The target is a bacterial CoA-binding protein.

Target sequence: MVDSPLPGWKNPDSAAIEAILRDTKVVAVVGLSADPDRPSFRVASFLLQQGFDIIPINPGQKEILGRTCYPDLPSVGRPIDLVDIFRKGEATPPIVSEALALGVKYIWLQEGVVSEESYALAAKAGRPIVMDRCLLKEYSRLGR

Starting binder sequence: GPILEEDPDDLYDLSEEELEELVEEIKKSKDIKILKRYYEYMKNWKEFGIKMTPTKKKVYEALKKRYEKLR

The two are predicted to dock like this:
């Protein structure tokens, strides 16, 4: 996929990202792998150690990091502050739609994950979205 | 093959072409350990009541057949 020099989307600035992370306690991690060597596992593990309430979203696993897995966002049944997505960009729009329908405050697409459609969905709903960024790396920049 | 040696947790992002390739890799694999991981992963889909596309069903049936043959 080839993007123009001026992509049709823009991330929040550093101050806005900091505000998102400070306002986040409950994180649903979509595409969280049970394999400890995968980035999704490492990021989720890190966030759990930092005190975030982690909800694994994985339809093929029963438990990850000692936490019950749910097959999708609607099945969680409790409020979620931020949805952190480790899926291919083209798979993200339906996930983002579900998150928005549930009233999730923040949408996060991990490193290498970009979807202009997902961006447009979040923008239309008035919800912040971060794309192509690692939540672990951004949190670490805060010096926490 | 190359798809089967990846992470089963990536399975739901595979294209139709990649899923068809995976079916053929499964039929030739002798790696009972990786076949078991994929088979158990997809069994959990069924337990959760997740509907499978026809091609994903082909992957599941191939895993079931191959794993049972080798175990």
């Amino acid at each position: 996929m080839v993007d123009s020099p001026l992509p049709g989307w823009k991330n929040p600035d550093s101050a806005a990202i900091e505000a998102i992370l400070r306002d986040t306690k409950v994180v649903a991690v979509v595409g969280l792998s049970a394999d400890p060597d995968r980035p999704s596992f490492r990021v989720a593990s890190f966030l759990l150690q930092q005190g975030f309430d982690i909800i694994p979203i994985n339809p093929g696993q029963k438990e990850i990091l000692g936490r019950t897995c749910y097959p999708d966002l609607p099945s969680v049944g409790r409020p979620i502050d931020l949805v952190d997505i480790f899926r291919k960009g083209e798979a993200t729009p339906p996930i983002v739609s579900e998150a928005l329908a549930l009233g999730v405050k923040y949408i996060w697409l991990q490193e290498g994950v970009v979807s202009e459609e997902s961006y447009a969905l979040a923008a239309k709903a008035g919800r912040p979205i971060v794309m192509d960024r690692c939540l672990l790396k951004e949190y670490s920049r805060l010096g926490r | 093959g190359p798809i089967l040696e990846e992470d089963p947790d990536d399975l739901y992002d595979l294209s139709e072409e990649e899923l068809e390739e995976l079916v053929e890799e499964i039929k030739k694999s002798k790696d009972i350990k990786i076949l078991k991981r994929y088979y158990e992963y997809m069994k959990n889909w069924k337990e959760f009541g997740i509907k499978m596309t026809p091609t994903k069903k082909k992957v599941y049936e191939a895993l079931k057949k191959r794993y049972e043959k080798l175990r």

Every structure and binding change described here is a computer prediction, with nothing measured in the lab.

Step 1, a quick pass on D9E/Y12R/I50L, seems to hurt predicted binding. In the starting binder, Asp9 hydrogen-bonds to the target's Ser33, Asn58, Gln61 and Ala34 backbone. Binder Tyr12 rests against target Pro59 and Arg87, and binder Ile50 against Pro59. The variant cannot be docked with confidence. Glutamate may be too long for Asp9's site, or the new arginine may repel Arg87, but the effects cannot be separated. The starting design remains the parent sequence.

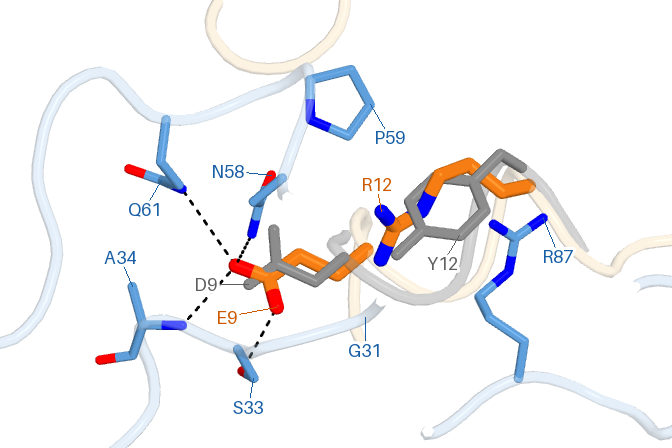
D9E and Y12R near target Ser33, Asn58, Pro59 and Arg87, with old side chains gray, new ones orange and target residues blue. Each close-up shows one of several predicted models, with close polar atoms joined by dashes; only those that persist from model to model count as bonds in the text.

Step 2, D7L/E18Q/Y41T, sends predicted affinity sharply down. The binder's loop residue Asp7 hydrogen-bonds to target Ser33 and forms a salt bridge with Arg38, neither of which leucine's side chain can do. Binder Tyr41, in the third helix, lies against target Gly60, while binder Glu18 only grazes Lys88. No reliable pose emerges to show which loss matters, and the variant is dropped.

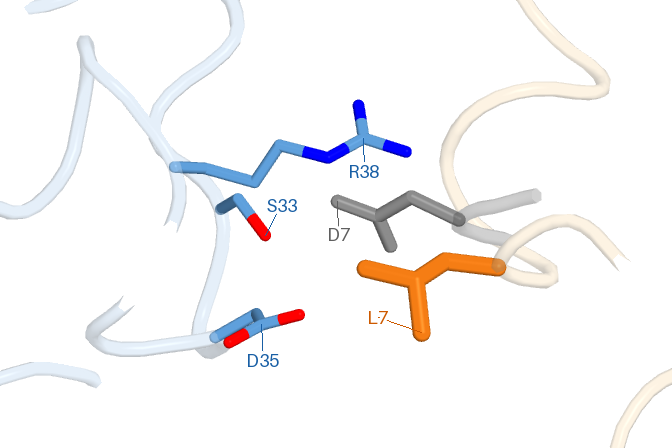
D7L beside target Ser33, Asp35 and Arg38.

Step 3 tries D9E/D10S/Y12N, and modelled binding drops steeply. All three positions lie in the binder's first helix. Besides lengthening Asp9 and shrinking Tyr12, this removes the charge that pairs Asp10 with target Arg38. The complex is too uncertain to read, so the blame stays shared.

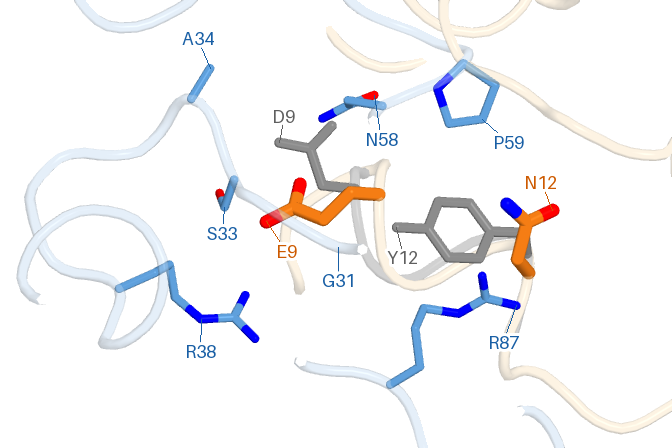
D9E and Y12N laid onto the parent's pose, near target Ser33, Asn58, Pro59 and Arg87.

In step 4, K33R yields a binder predicted to be about equivalent to the parent sequence. Binder position 33, in the third helix, makes no lasting contact with the target as either lysine or arginine. The swap also preserves charge, so little change is unsurprising. Lys33 stays.

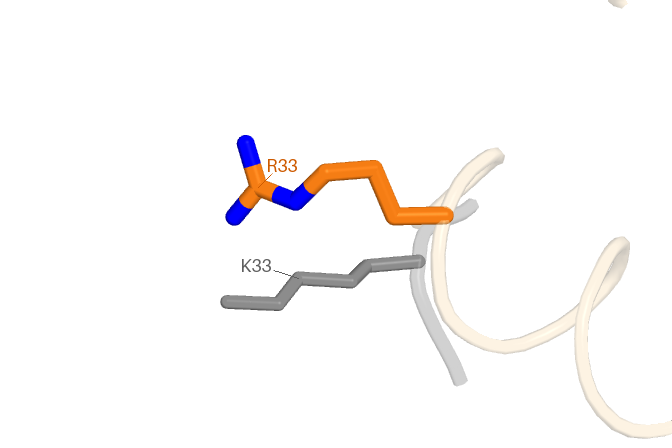
K33R, with no target residue close enough to draw.

In step 5, the D7S/Y12I variant's predicted grip is far tighter than before. Binder Ser7 only brushes target Ser33, Asp35 and Arg38, giving up Asp7's bonds but also its negative charge next to Asp35. Binder Glu6 now forms a salt bridge with Arg38. The smaller Ile12 keeps contact with target Arg87 and leaves Pro59, while binder Tyr41 gains a hydrogen bond to Asn58 and packing on Gln61. Relieved repulsion and a better fit could both contribute, though neither mutation is tested alone. This variant becomes the parent sequence.

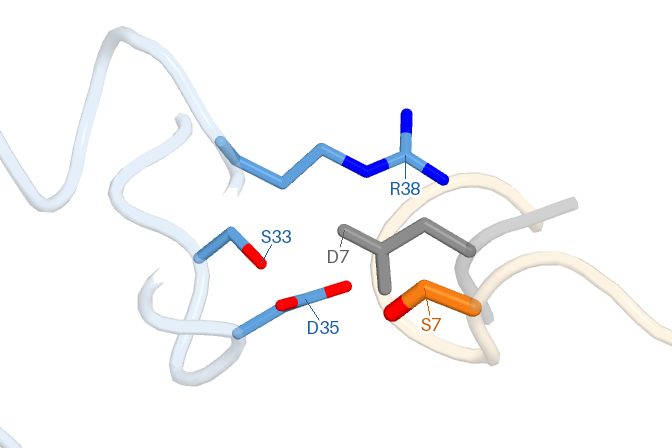
D7S beside target Ser33, Asp35 and Arg38.

If D13L is introduced, as in step 6, the predicted verdict is severe impairment. Binder Asp13, in the first helix, nestles against target Arg87 and Lys88, with a salt bridge to the arginine and hydrogen bonding that involves the lysine's backbone. Leucine is similar in shape but nonpolar, and gives no trustworthy pose. This basic loop appears to need a polar partner, and Asp13 is kept.

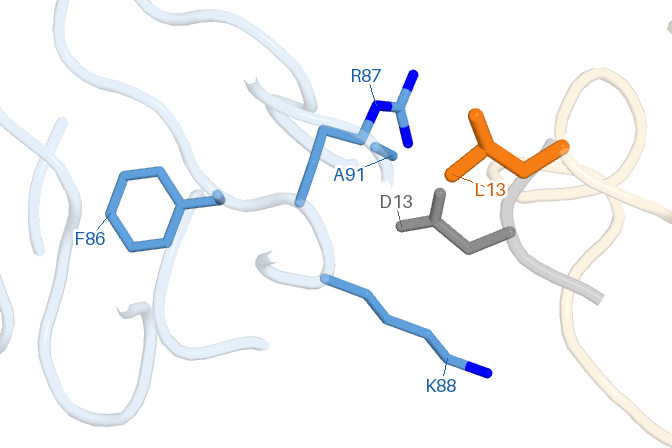
D13L near target Phe86, Arg87, Lys88 and Ala91.

Step 7, a quick pass on D13N, seems to hurt computed binding badly. Binder Asn13 still hydrogen-bonds to target Arg87 and touches Lys88, but the salt bridge, the packing on Arg87 and the bond to Lys88's backbone are gone. Since asparagine nearly matches aspartate in size, the negative charge is probably what counts. The parent sequence stands.

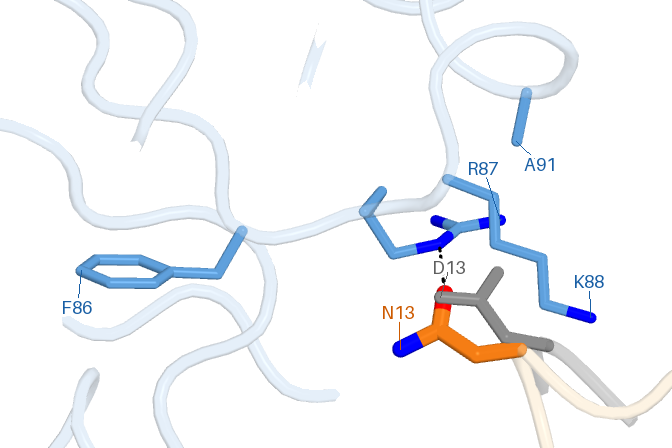
D13N near target Phe86, Arg87, Lys88 and Ala91.

Step 8, D9N/D10E/F48Y, takes predicted affinity a long way down. Each mutation looks conservative. However, binder Asp9 loses its charge amid its hydrogen-bond partners, the acid facing target Arg38 grows longer, and Phe48 gains a hydroxyl where it rests on target Pro59 and Pro71. Without a credible pose, none can be singled out, and none is kept.

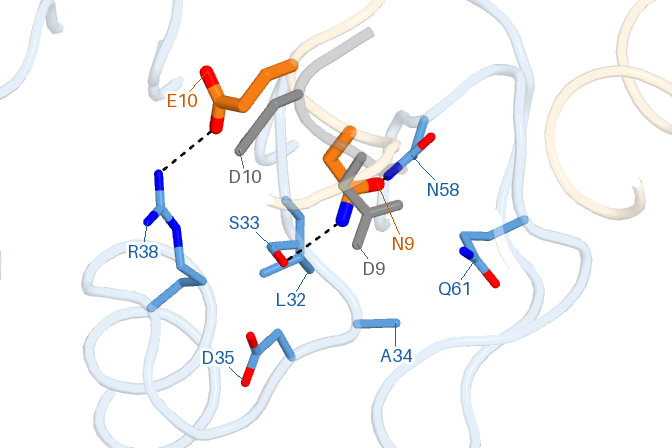
D9N and D10E near target Ser33, Ala34, Arg38, Asn58 and Gln61.

Step 9 tries N44S/F48I, and binding falls heavily in the model. In the binder's third helix, Asn44 hydrogen-bonds to the backbone of target Gly60, and Phe48 covers the two prolines. Serine may be too short to reach, and branched isoleucine may fit poorly, but the placement is too uncertain to confirm either idea. Both are discarded.

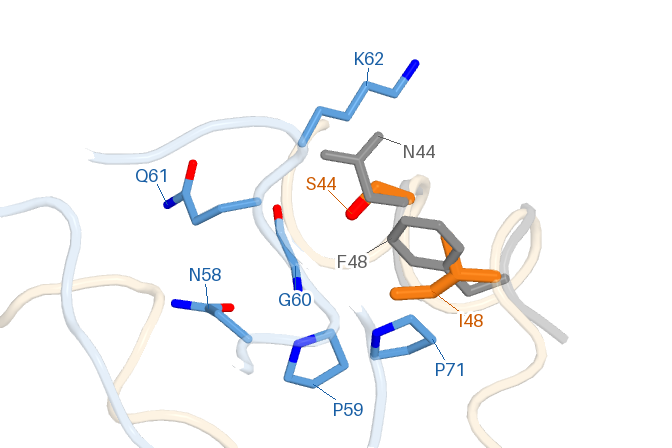
N44S/F48I laid onto the parent's pose, near target Pro59, Gly60, Lys62 and Pro71.

In step 10, N44E yields a much looser predicted binder. Binder Glu44 lies against target Gly60 and Lys62, but loses the hydrogen bond to Gly60's backbone and makes no salt bridge with the lysine. An amide can donate a hydrogen bond to a backbone carbonyl and a carboxylate cannot, which may explain the loss. Asn44 stays.

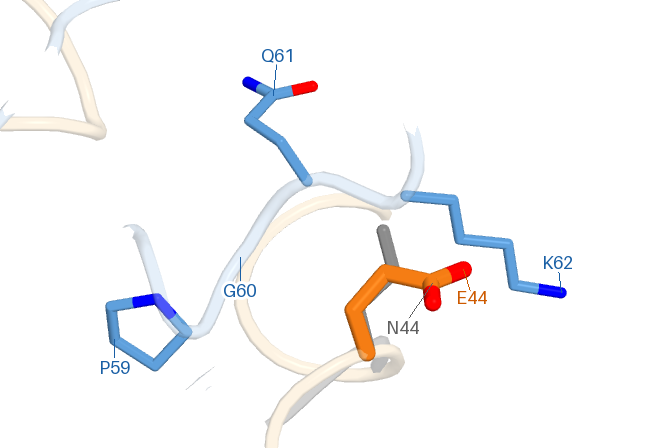
N44E beside target Pro59, Gly60, Gln61 and Lys62.

In step 11, the D13Y variant's modelled grip is far looser than before. Tyrosine offers a hydroxyl, but lacks the charge with which binder Asp13 engages target Arg87, and no dependable pose results. Its bulk may add to the problem. The mutation is dropped.

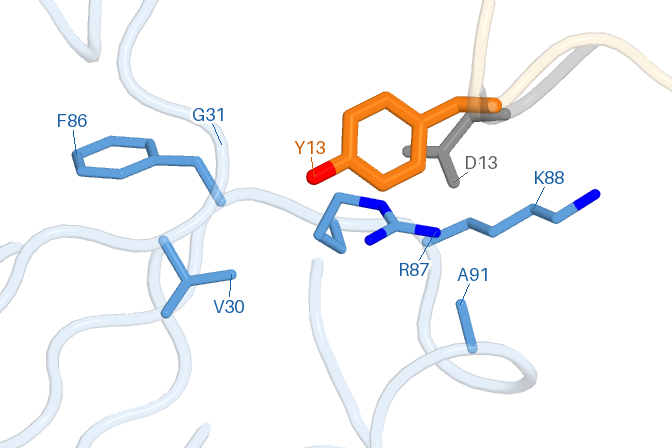
D13Y laid onto the parent's pose, near target Phe86, Arg87 and Lys88.

If D13W is introduced, in step 12, the computed verdict is a large impairment. An indole ring could in principle stack against target Arg87, yet the binder finds no convincing position. Like the other replacements for Asp13, tryptophan forfeits the salt bridge, and the parent sequence is unchanged.

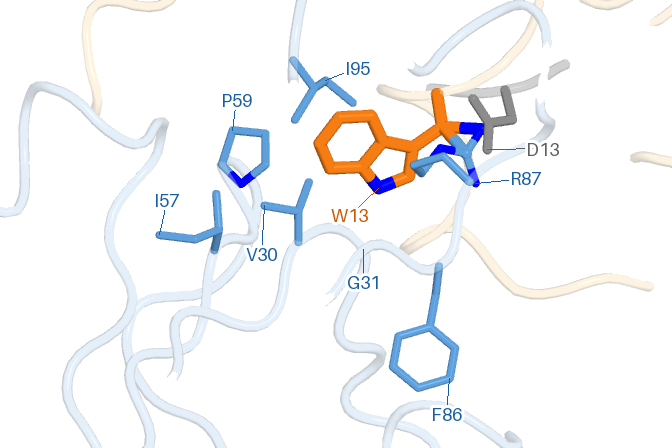
D13W near target Pro59, Phe86 and Arg87.

Step 13, a quick pass on F48N, seems to help predicted binding. Binder Phe48 simply packs against target Pro59 and Pro71. Asn48 keeps the Pro71 contact and hydrogen-bonds to the backbone of Pro59. Proline has no backbone NH, so its carbonyl is the available partner. The gain suggests that this apparently hydrophobic spot is better served by a small hydrogen-bond donor. F48N joins the parent sequence.

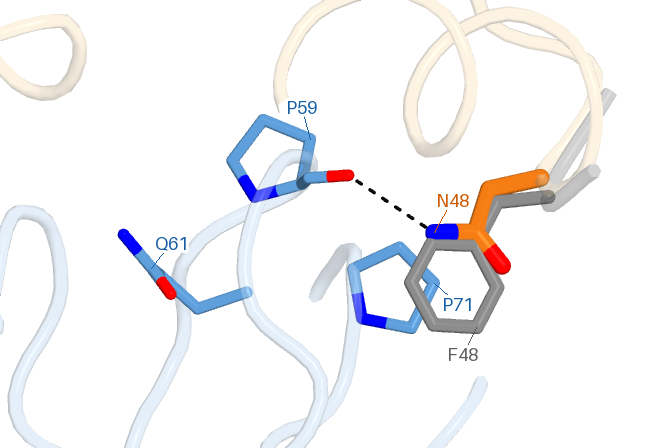
F48N beside target Pro59, Gln61 and Pro71.

Step 14, E6Q/D10N/D13T, leaves predicted affinity well down. On the binder, Glu6 and Asp10 both lose their salt bridges to target Arg38, and Thr13 loses Arg87 and scarcely reaches Lys88. Ile12 picks up contact with target Pro59, evidently too little to compensate. Earlier steps suggest that losing Asp13 could suffice, so the cost of neutralizing the other two acids is unknown. None of this carries forward.

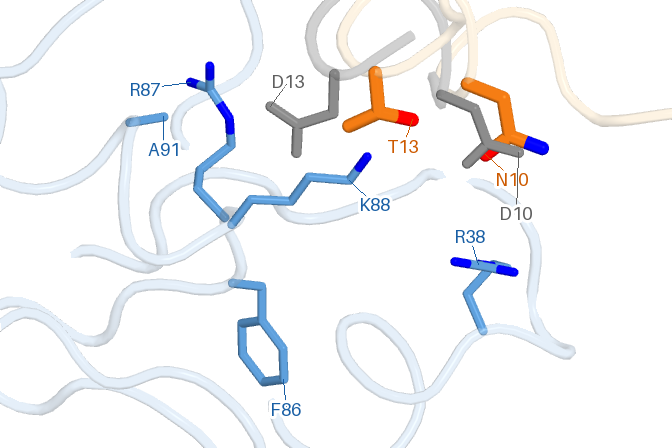
D10N and D13T near target Arg38, Arg87 and Lys88.

Step 15 tries Y41N, and modelled binding drops sharply. Binder Tyr41 hydrogen-bonds to target Asn58 and lies across Gly60 and Gln61, whereas the shorter Asn41 only packs against Gly60. In this background it gives up contacts and makes no new ones, a likely reason for the drop. The parent sequence keeps Tyr41.

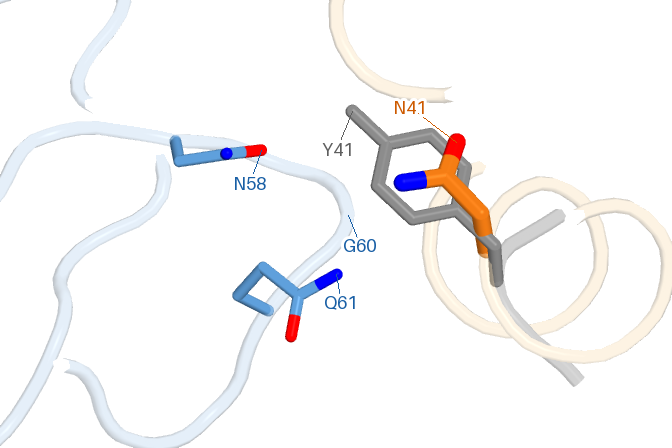
Y41N beside target Asn58, Gly60 and Gln61.

In step 16, S7E/D10Y yields a binder predicted to be far looser. Binder Glu7 presses against target Asp35, putting an acid back beside an acid. Binder Tyr10 rests on Arg38 but cannot replace Asp10's salt bridge. Either change could be costly, and a new contact between binder Ile50 and target Pro71 does not rescue the variant, which is set aside.

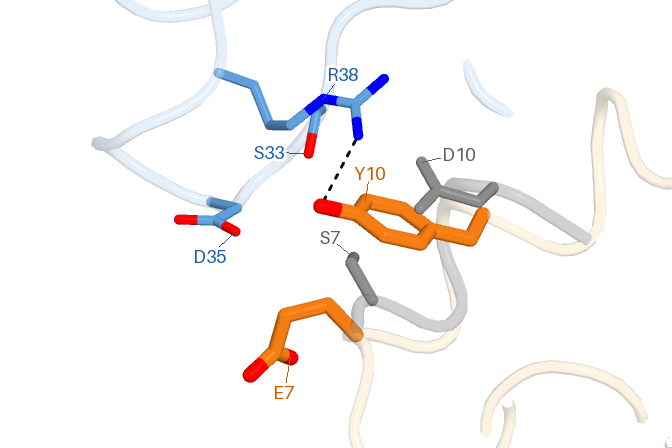
S7E/D10Y beside target Ser33, Asp35 and Arg38.

In step 17, the D13Y/N48I variant's predicted grip is much looser than before. The binder shifts on the target. Tyr13 packs on target Pro59 and Arg87 without a salt bridge, and Ile48 trades the Pro59 hydrogen bond for contact with Gln61 and Lys62. New contacts appear, including a salt bridge from binder Arg37 to target Asp35, but binder Glu6 loses Arg38, Asp9 its bond to Asn58, and Ile12 its hold on Arg87. The two polar side chains may help hold the binder in register, and both are retained.

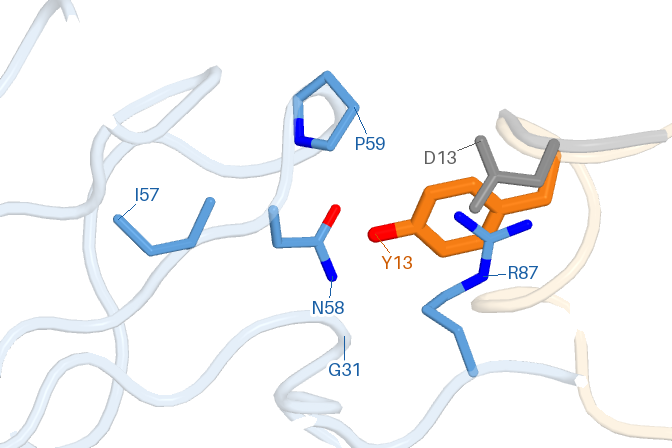
D13Y with the old binder laid onto the new pose, near target Asn58, Pro59 and Arg87.

If E6G/Y41N/E68F is introduced, in step 18, the predicted verdict is improvement. Binder Asn41 now hydrogen-bonds to the backbone of target Gly60, which it does not do in step 15. Binder Asp9 gains packing on Gln61, and Ile12 on Pro59. Gly6 gives up the salt bridge to target Arg38, and position 68, in the binder's fourth helix, has no steady target contact before or after. Since Y41N alone does badly on the same parent, the gain depends on one or both of its companions. A more flexible loop at Gly6 might let the binder settle differently, but the contacts do not establish this. All three mutations carry forward.

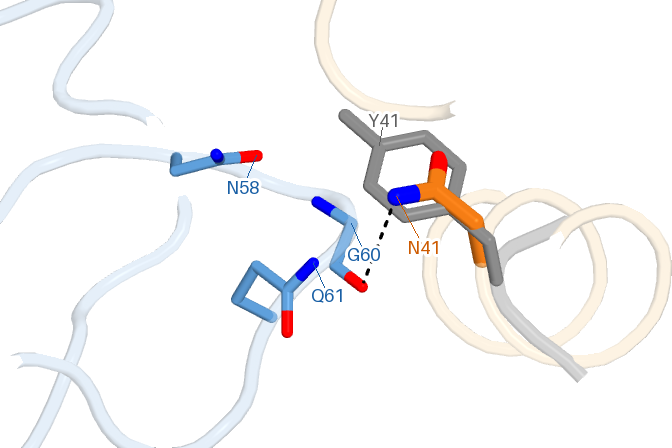
Y41N beside target Asn58, Gly60 and Gln61.

This variant is the best design overall. It differs from the start by E6G/D7S/Y12I/Y41N/F48N/E68F, has a confidently modelled interface, and is predicted to bind far better.

Final binder sequence: GPILEGSPDDLIDLSEEELEELVEEIKKSKDIKILKRYYENMKNWKENGIKMTPTKKKVYEALKKRYFKLR

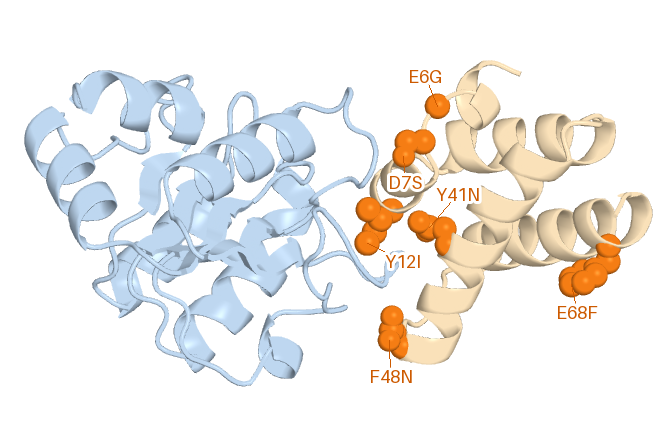
The whole final complex, with the target pale blue, the binder pale orange and side chains that differ from the start as orange spheres.

Against this target, the predictions favor a binder that meets its loops with short polar side chains. The firmest requirement is Asp13 opposite target Arg87 and Lys88, where amide, aliphatic and aromatic replacements all fare much worse. Binder Asp9, facing Ser33, Ala34, Asn58 and Gln61, and Asp10, facing Arg38, also look worth keeping, although they are changed only in combinations. A small neutral residue at binder position 7 and isoleucine at 12 are favored as a pair.

Along the binder's third helix, the predictions favor hydrogen-bond donors for the backbone of target Pro59 and Gly60, supplied by Asn48 and Asn44. Asn41 joins them only alongside E6G/E68F, and tyrosine is otherwise the safer choice there. Binder Ile12, Trp45 and Ile50 provide nonpolar cover for Pro59, and Glu47 pairs with Lys62, though Trp45 and Glu47 are never varied. The changes to avoid are neutralizing position 13, putting an acid at 44 and, more tentatively, placing a negative charge beside target Asp35.